Student: The target is a group II intron maturase-specific domain-containing protein from Pseudomonadota, possibly just one domain of it.

Target sequence: MLRRGRGRSLSHTLHTLAPILRGWAAYYQLTASKRALETVDGWLRRKLRGILWRQWKRPATRARALMRLGLSEARACHSASNGRGPWWNSGASHLKVALPNRYFARLGLVSLVDTVVRLQSRP

Starting antibody Fv, with heavy (HC) and light (LC) chains each numbered sequentially: VH: QVQLQQSAAELARPGASVKMSCKASGYTFTNYLMHWIKQRPGQGLEWIGYIQPLYGYTEYNQKFRDKTTLTADKSSSTAYMQLSSLTSEDSAVYYCARDSYYIRGFDYWGQGTLVTVSA VL: QAVVTQESALTTSPGETVTLTCRSSTGAIADGHHVNWVQEKPDHLFTGLIGGTSNRVPGVPARFSGSLIGDKAALTITGAQTEDEAIYFCALEINDLDVFGGGTKLTVL

This is the structural model for those sequences.
Amino acid sequence: MLRRGRGRSLSHTLHTLAPILRGWAAYYQLTASKRALETVDGWLRRKLRGILWRQWKRPATRARALMRLGLSEARACHSASNGRGPWWNSGASHLKVALPNRYFARLGLVSLVDTVVRLQSRP
Amino acid sequence: QVQLQQSAAELARPGASVKMSCKASGYTFTNYLMHWIKQRPGQGLEWIGYIQPLYGYTEYNQKFRDKTTLTADKSSSTAYMQLSSLTSEDSAVYYCARDSYYIRGFDYWGQGTLVTVSA
Amino acid sequence: QAVVTQESALTTSPGETVTLTCRSSTGAIADGHHVNWVQEKPDHLFTGLIGGTSNRVPGVPARFSGSLIGDKAALTITGAQTEDEAIYFCALEINDLDVFGGGTKLTVL
Repeated sequence: MLRRGRGRSLSHTLHTLAPILRGWAAYYQLTASKRALETVDGWLRRKLRGILWRQWKRPATRARALMRLGLSEARACHSASNGRGPWWNSGASHLKVALPNRYFARLGLVSLVDTVVRLQSRP
Repeated sequence: QVQLQQSAAELARPGASVKMSCKASGYTFTNYLMHWIKQRPGQGLEWIGYIQPLYGYTEYNQKFRDKTTLTADKSSSTAYMQLSSLTSEDSAVYYCARDSYYIRGFDYWGQGTLVTVSA
Repeated sequence: QAVVTQESALTTSPGETVTLTCRSSTGAIADGHHVNWVQEKPDHLFTGLIGGTSNRVPGVPARFSGSLIGDKAALTITGAQTEDEAIYFCALEINDLDVFGGGTKLTVL
């Protein structure tokens, strides 16, 4: 129970972020370029990958998670014990491959770019 | 029972636009990705992109990025694809297909919408 | 861009085990790339069979299985039936893109 109270599920995190990100999109829709919004969207996914890496904590847990996400055992084990921090791993190829944009899309992550495009299509 | 019902065949002139629909039923529309796939005779299948209807997240095949617009209406459980600046290369059958987190792939397909572009 | 290659045609008999393969031009499929298998029957009737390389879609018969064999993805039909005569496409999920193979026409005689 304490672990669940301290380690939020990714789904809960995405649900909590949705209204914040939509408010940001509404605030910045006239001043931010599409490329700038794409950059923030990418940074957000990288941050989320880092949160997951931190939540997994131990190399054995990280290796199992990576294998469930489709990495070979050899790559999963090698990457899980690389000694690097969450931010370094969140930008590394093993996490980008394991946690692609589609992974977050399946879970309903808000996109700033798409939100702004939708707001701008409304007269 | 999951069903994806696509709109009727379209006949269009070069340079025009068409917008087709994919009405989903039998499941929670916002919990699944909706993909779009093109099939031309003798050329197999080409992936166009997908939309997540919950908040409208989209990804496109680069080839189709300037050709297509994917949208969704949560209240009617309907996904849409608009094709712009039509050419004869756009004459094809277009499918919607549902993607599930649990299987990580396509599970249910619509019946297809034929688009014919002729002068 | 990746090219996904499948056998153009295979022939089998009822009760036999047949394996269809799917190969990427960019190298081995195993490492974080996911494969979908889709069946096309006459009149453009498409149904999903396998997602995530090995996850069978609910309702798909247990005789269909997906796996990796060497550098390739495989769809195995254990005990083929006449109703399995169809075209089978693989689609490779790479970096948020899907690339379809050319399809394999399976004939069951």

Tutor: All structures and effects here come from computation, and none has been measured in an experiment.

Student: LC L97, in CDR-L3, only grazes the target's R102. What does L97Y do?

Tutor: Predicted affinity stays about level. Tyrosine grazes R102 just as leucine does, so the ring seems to find nothing extra to hold. The starting design remains the running best.

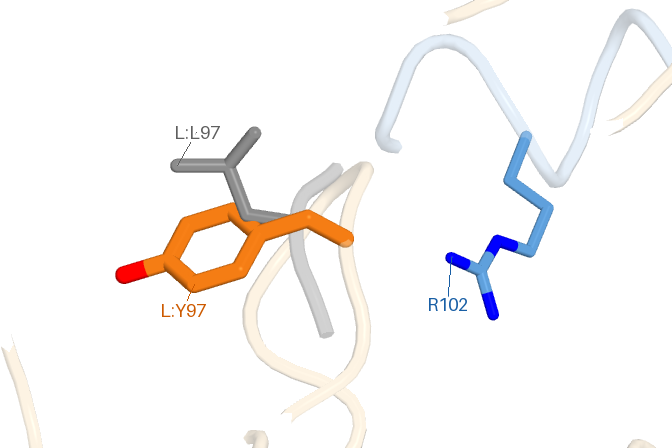
LC L97Y near target R102, with the old side chain gray, the new one orange and target residues blue. In every panel, a dashed line is a polar contact in that particular model; the description keeps to bonds found in a majority of the models.

Student: LC D31, in CDR-L1, packs against and forms a salt bridge with target R75, and hydrogen-bonds to the backbone of target S72. What about D31Q?

Tutor: That swap is expected to reduce affinity. The pose shifts, leaving glutamine only brushing target R84 and W88, and contacts with target L69, P100 and Y103 disappear too. The longer, neutral side chain may fit poorly beside S72 and R75.

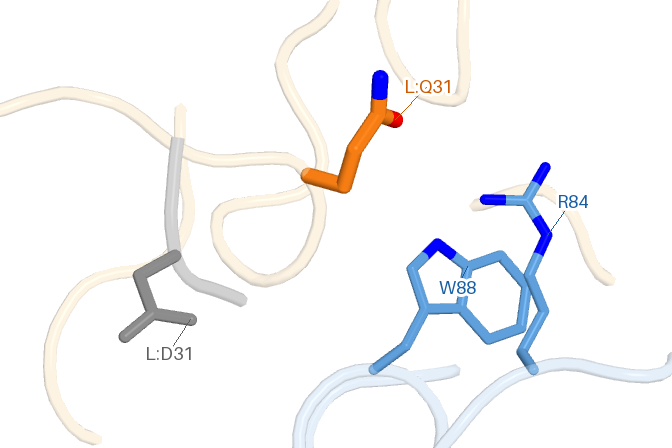
LC D31Q with target R84 and W88, the old binder overlaid on the new pose.

Student: HC D99, in CDR-H3, makes a salt bridge with target R106. How does D99S fare?

Tutor: It is far less likely to bind, by the model, which finds no reliable pose. Serine is short and uncharged, so the likely cause is that this helix arginine loses its charge partner.

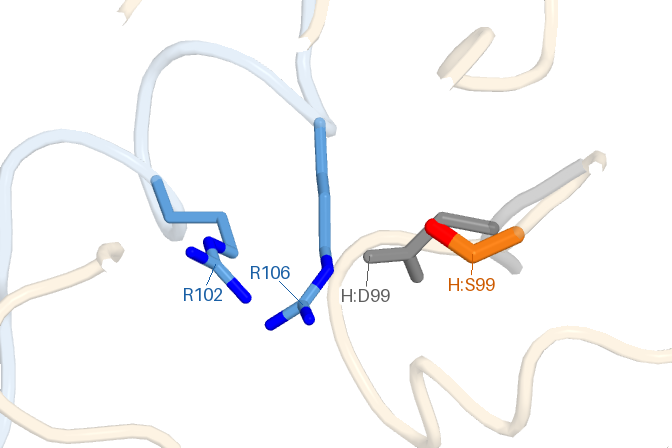
HC D99S overlaid on the earlier design's pose, with target R102 and R106.

Student: HC L54, in CDR-H2, rests against target G108. And L54S?

Tutor: The modelled interaction gets weaker. Serine makes no lasting contact. LC A30 gains a backbone bond to target S72, but LC D31 loses its own there, and HC R104 lets go of target L69. Leucine probably covers the exposed glycine in a way a small polar residue cannot.

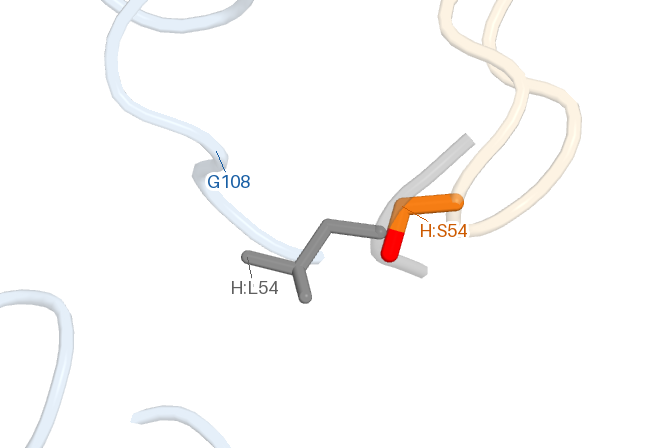
HC L54S beside target G108.

Student: In the same loop, HC Y50 packs against target R102 and A105. What happens with Y50N?

Tutor: Predicted affinity falls sharply, and no convincing complex emerges. An aromatic ring offers a broad surface to an arginine side chain and an alanine methyl group, which the small amide presumably cannot replace.

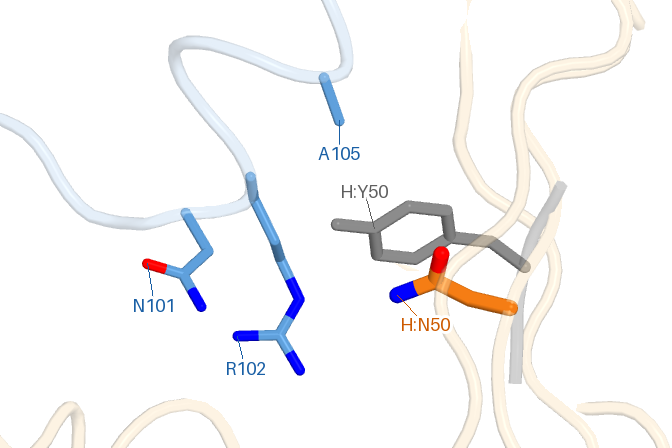
HC Y50N with target N101, R102 and A105.

Student: Back at LC L97, with its faint touch on target R102, what does L97F give?

Tutor: The modelled interaction is essentially unchanged. Phenylalanine also just skims R102, while HC R104 loses its bond to target L69. Leucine, tyrosine and phenylalanine fare alike, which suggests a peripheral position. The starting design is still the running best.

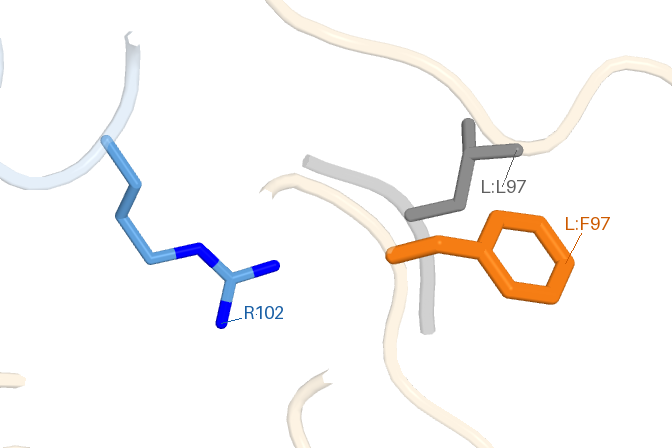
LC L97F near target R102.

Student: Its neighbor LC D96 packs against target P100 and N101, bonds to the backbones of N101 and R102, and uses its own backbone to bond to R102. What about D96N?

Tutor: This swap is expected to enhance affinity, and the variant becomes the running best. Asparagine keeps the packing on N101, the bond to that residue's backbone, and the bond from its own backbone to R102. HC R104 gains a bond to the backbone of target R68 and is no longer close to the like-charged target R106. LC E93 now touches P100, and HC L33 leaves R102. A neutral amide, able to donate and accept hydrogen bonds, may suit this spot better than another charge beside LC E93 and D98.

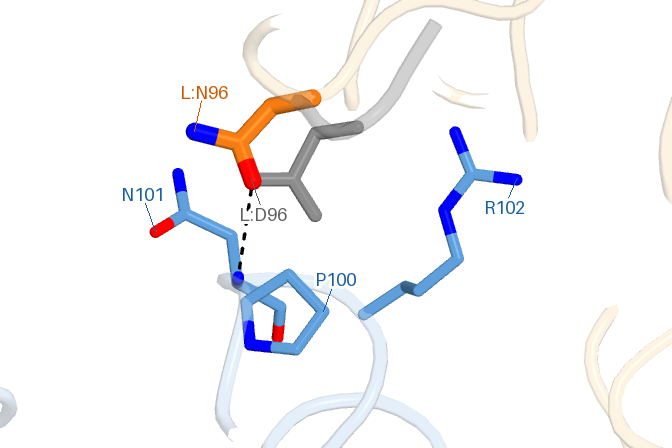
LC D96N with target P100, N101 and R102.

Student: So LC N96 now holds target N101 and R102. What if it is swapped again, N96K?

Tutor: The modelled interaction gets much weaker. Lysine retains only the bond from its backbone to R102, and the N101 contacts vanish. It is probably too long for that fit, and it brings positive charge toward an arginine. Asparagine stays.

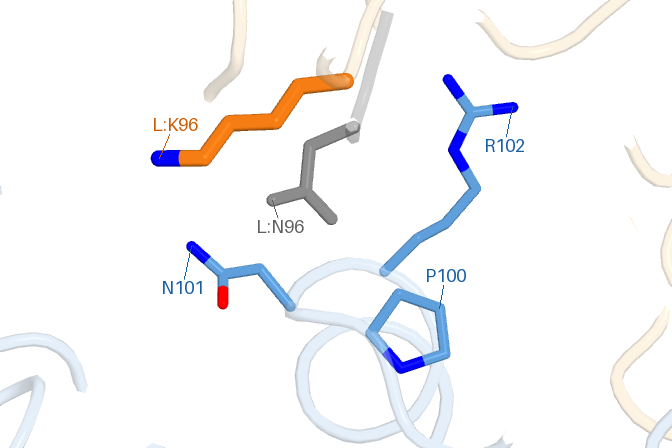
LC N96K with target P100, N101 and R102.

Student: HC L33, in CDR-H1, lies against target A105 and R106. What does L33D do?

Tutor: Predicted affinity drops steeply, with no dependable pose. An acid near an arginine can look attractive, but leucine appears to supply nonpolar packing, and burying a carboxylate there would be costly.

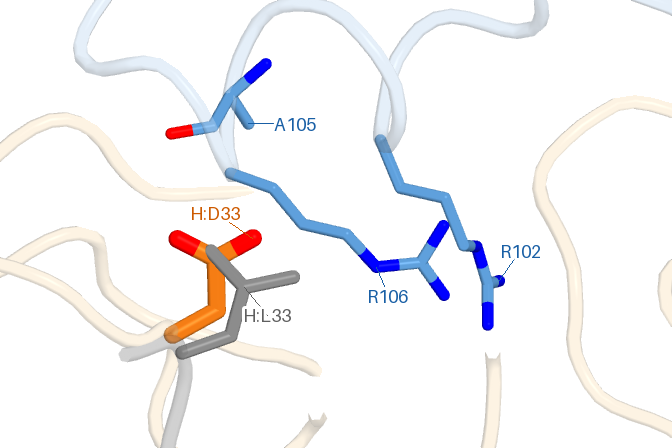
HC L33D overlaid on the earlier design's pose, with target R102, A105 and R106.

Student: LC D98, in CDR-L3, forms a salt bridge with target R102. How about D98S?

Tutor: By the model, this variant is much less likely to bind, and it has no well-defined pose. As with HC D99, an arginine probably needs the acid that serine replaces, even though LC E93 also pairs with R102.

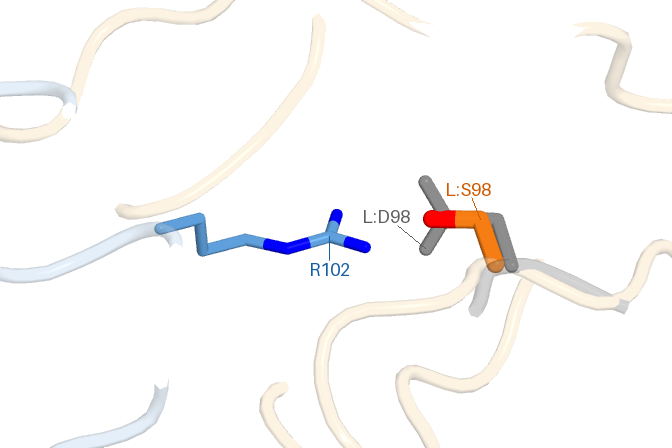
LC D98S overlaid on the earlier design's pose, with target R102.

Student: HC Y55, in CDR-H2, packs against target A18, R22 and V110, and its backbone bonds to target R118. What comes of Y55F?

Tutor: Predicted affinity falls. Phenylalanine keeps all those contacts, though neighboring HC G56 loses a backbone bond to R118. The hydroxyl may help position the loop, but the contacts do not clearly explain its value.

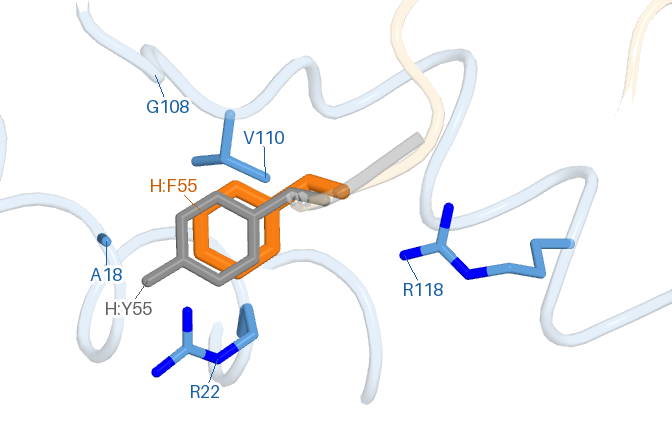
HC Y55F with target A18, R22, G108, V110 and R118.

Student: Returning to HC L33, against target A105 and R106, what does L33E give?

Tutor: It is expected to reduce affinity greatly, and again the model cannot settle on a pose. Both the shorter and the longer acid do badly, which points to charge in a nonpolar spot more than to reach.

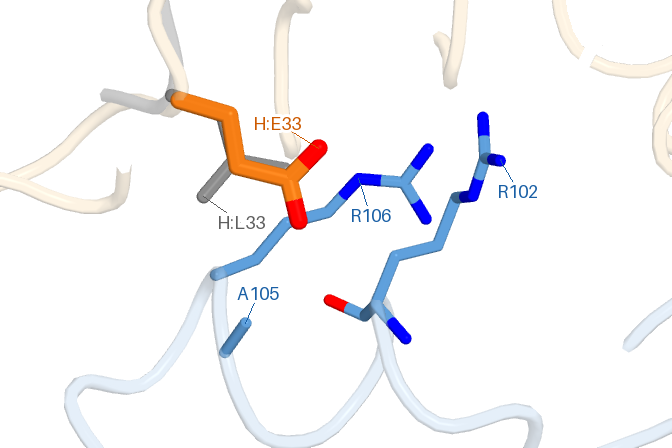
HC L33E overlaid on the earlier design's pose, with target R102, A105 and R106.

Student: HC S100, in CDR-H3, makes only glancing contact with target R106. What happens with S100D?

Tutor: Predicted affinity rises, so this variant, which also carries LC D96N, is the new running best. The aspartate has no consistent contact with the target. Elsewhere, HC Y57 gains packing on target L109, HC T58 packs against target D114, and HC framework residue R65 forms a salt bridge with target E38. The contacts from HC R104 to target R68 and from LC E93 to target P100 go. Attraction to the arginine-rich surface at a distance, or a change in loop shape, could be responsible, though neither is certain.

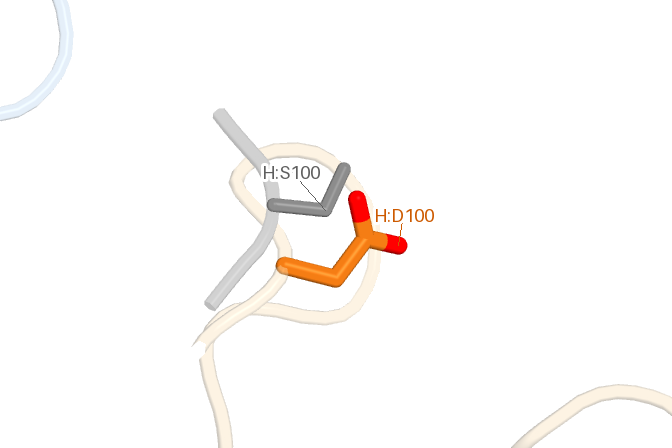
HC S100D, with no target residue near enough to be drawn.

Student: Further along CDR-H3, HC R104 hydrogen-bonds to the backbone of target L69. And R104H?

Tutor: The variant is less likely to bind, by the model. Histidine loses that bond and merely brushes target R106. It probably lacks the reach that lets arginine donate a hydrogen bond to that backbone.

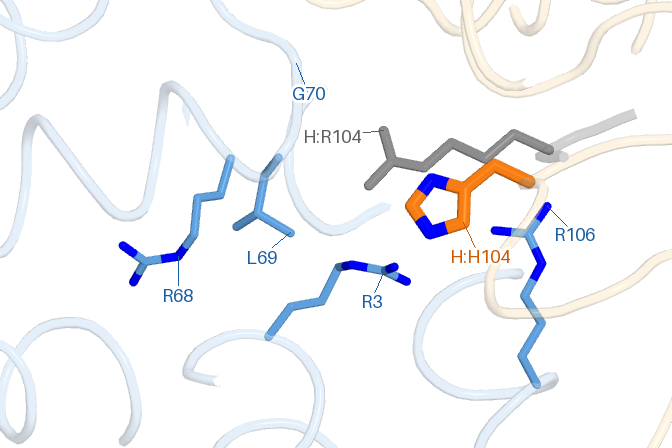
HC R104H with target R3, R68, L69, G70 and R106.

Student: HC G56, in CDR-H2, hardly touches target D114. What does G56Q do?

Tutor: Predicted affinity barely moves. Glutamine packs against target R118 and bonds to it through its own backbone, but the salt bridge between HC R65 and target E38 is lost. Gain and loss may cancel, and the running best keeps glycine.

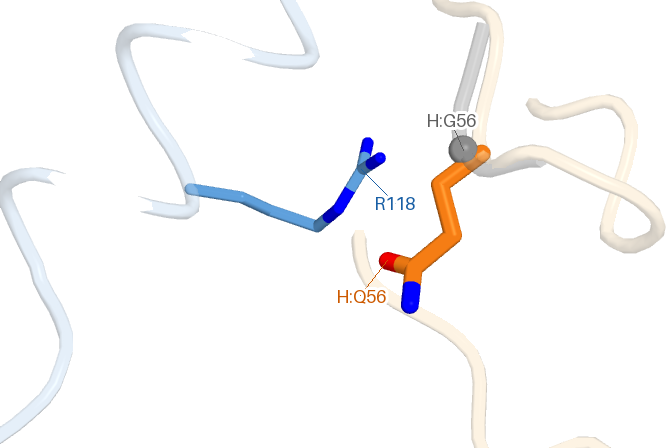
HC G56Q beside target R118.

Student: LC I94, in CDR-L3, has no persistent contact with the target. What about I94Y?

Tutor: The modelled interaction becomes far weaker. Tyrosine makes no lasting contact either, yet the heavy chain's contacts rearrange. HC Y50 loses a bond to the backbone of target R102, and HC Y57 loses target R45 and L109, despite gains at HC L33, L54 and Y55. The bulky ring may disturb the loop or the pairing of the chains, an indirect effect the contacts cannot confirm.

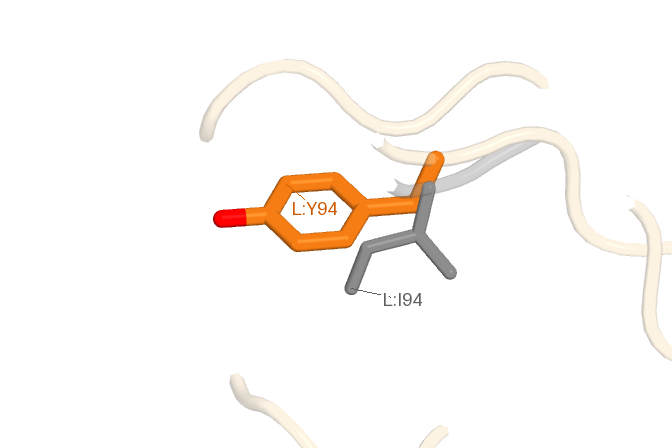
LC I94Y, with the old binder overlaid on the new pose and no target residue near enough to be drawn.

Student: In the running best, LC D31 packs against target L71, S72 and R75, hydrogen-bonds to S72, and bonds to R75 through its own backbone. How does D31T fare?

Tutor: It is expected to leave affinity much as it is. Threonine keeps only the bond to R75, while new contacts form from HC R104 to target R106, LC H34 to target V97, and LC E93 to target P100. These may compensate. Since glutamine does worse, albeit in the starting design, a short side chain may matter more here than charge. Aspartate stays.

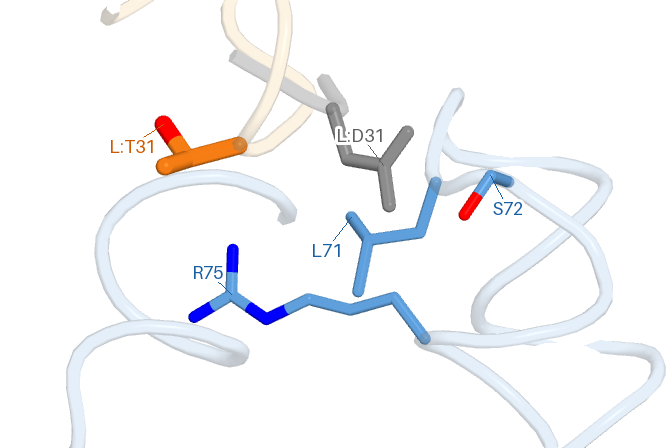
LC D31T with target L71, S72 and R75.

Student: Which design comes out best overall?

Tutor: The one with LC D96N + HC S100D. It is far more likely to bind than the starting design, by the model, and its interface is predicted with confidence.

Its sequence is: VH: QVQLQQSAAELARPGASVKMSCKASGYTFTNYLMHWIKQRPGQGLEWIGYIQPLYGYTEYNQKFRDKTTLTADKSSSTAYMQLSSLTSEDSAVYYCARDDYYIRGFDYWGQGTLVTVSA VL: QAVVTQESALTTSPGETVTLTCRSSTGAIADGHHVNWVQEKPDHLFTGLIGGTSNRVPGVPARFSGSLIGDKAALTITGAQTEDEAIYFCALEINNLDVFGGGTKLTVL

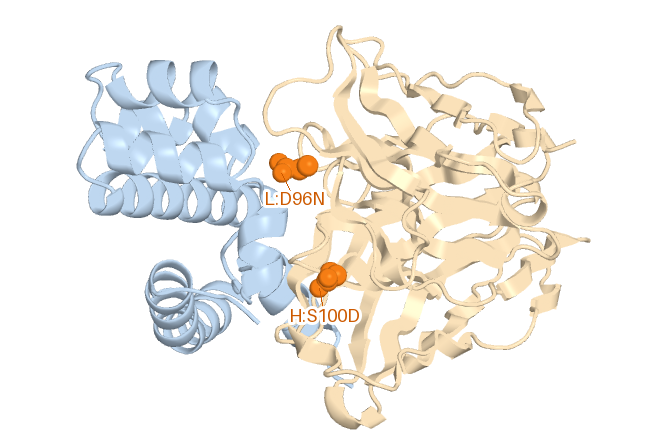
The final complex, with the target pale blue, the binder pale orange and the side chains that differ from the start as orange spheres.

Student: So what does this target want from a binder?

Tutor: The predictions favor a binder built around the target helix bearing N101, R102, A105 and R106. Its arginines want acidic partners: HC D99 for R106, and LC D98 for R102, alongside the untested LC E93. The same helix wants nonpolar cover from HC L33 and the ring of HC Y50, while N101 is best served by a compact, neutral amide at LC 96.

Around that core, the model prefers leucine at HC 54, tyrosine at HC 55 against target A18, R22 and V110, and arginine at HC 104 to reach the backbone of target L69. It also favors an acid at HC 100 and a short polar residue at LC 31. LC 97 and HC 56 tolerate the swaps tried, without a predicted gain.

The predictions argue against removing the acids at HC 99 and LC 98, shrinking HC Y50, or placing lysine at LC 96. They also warn against an acid at HC 33, despite the nearby arginines, and against a bulky ring at LC 94, even though that position makes no steady contact with the target.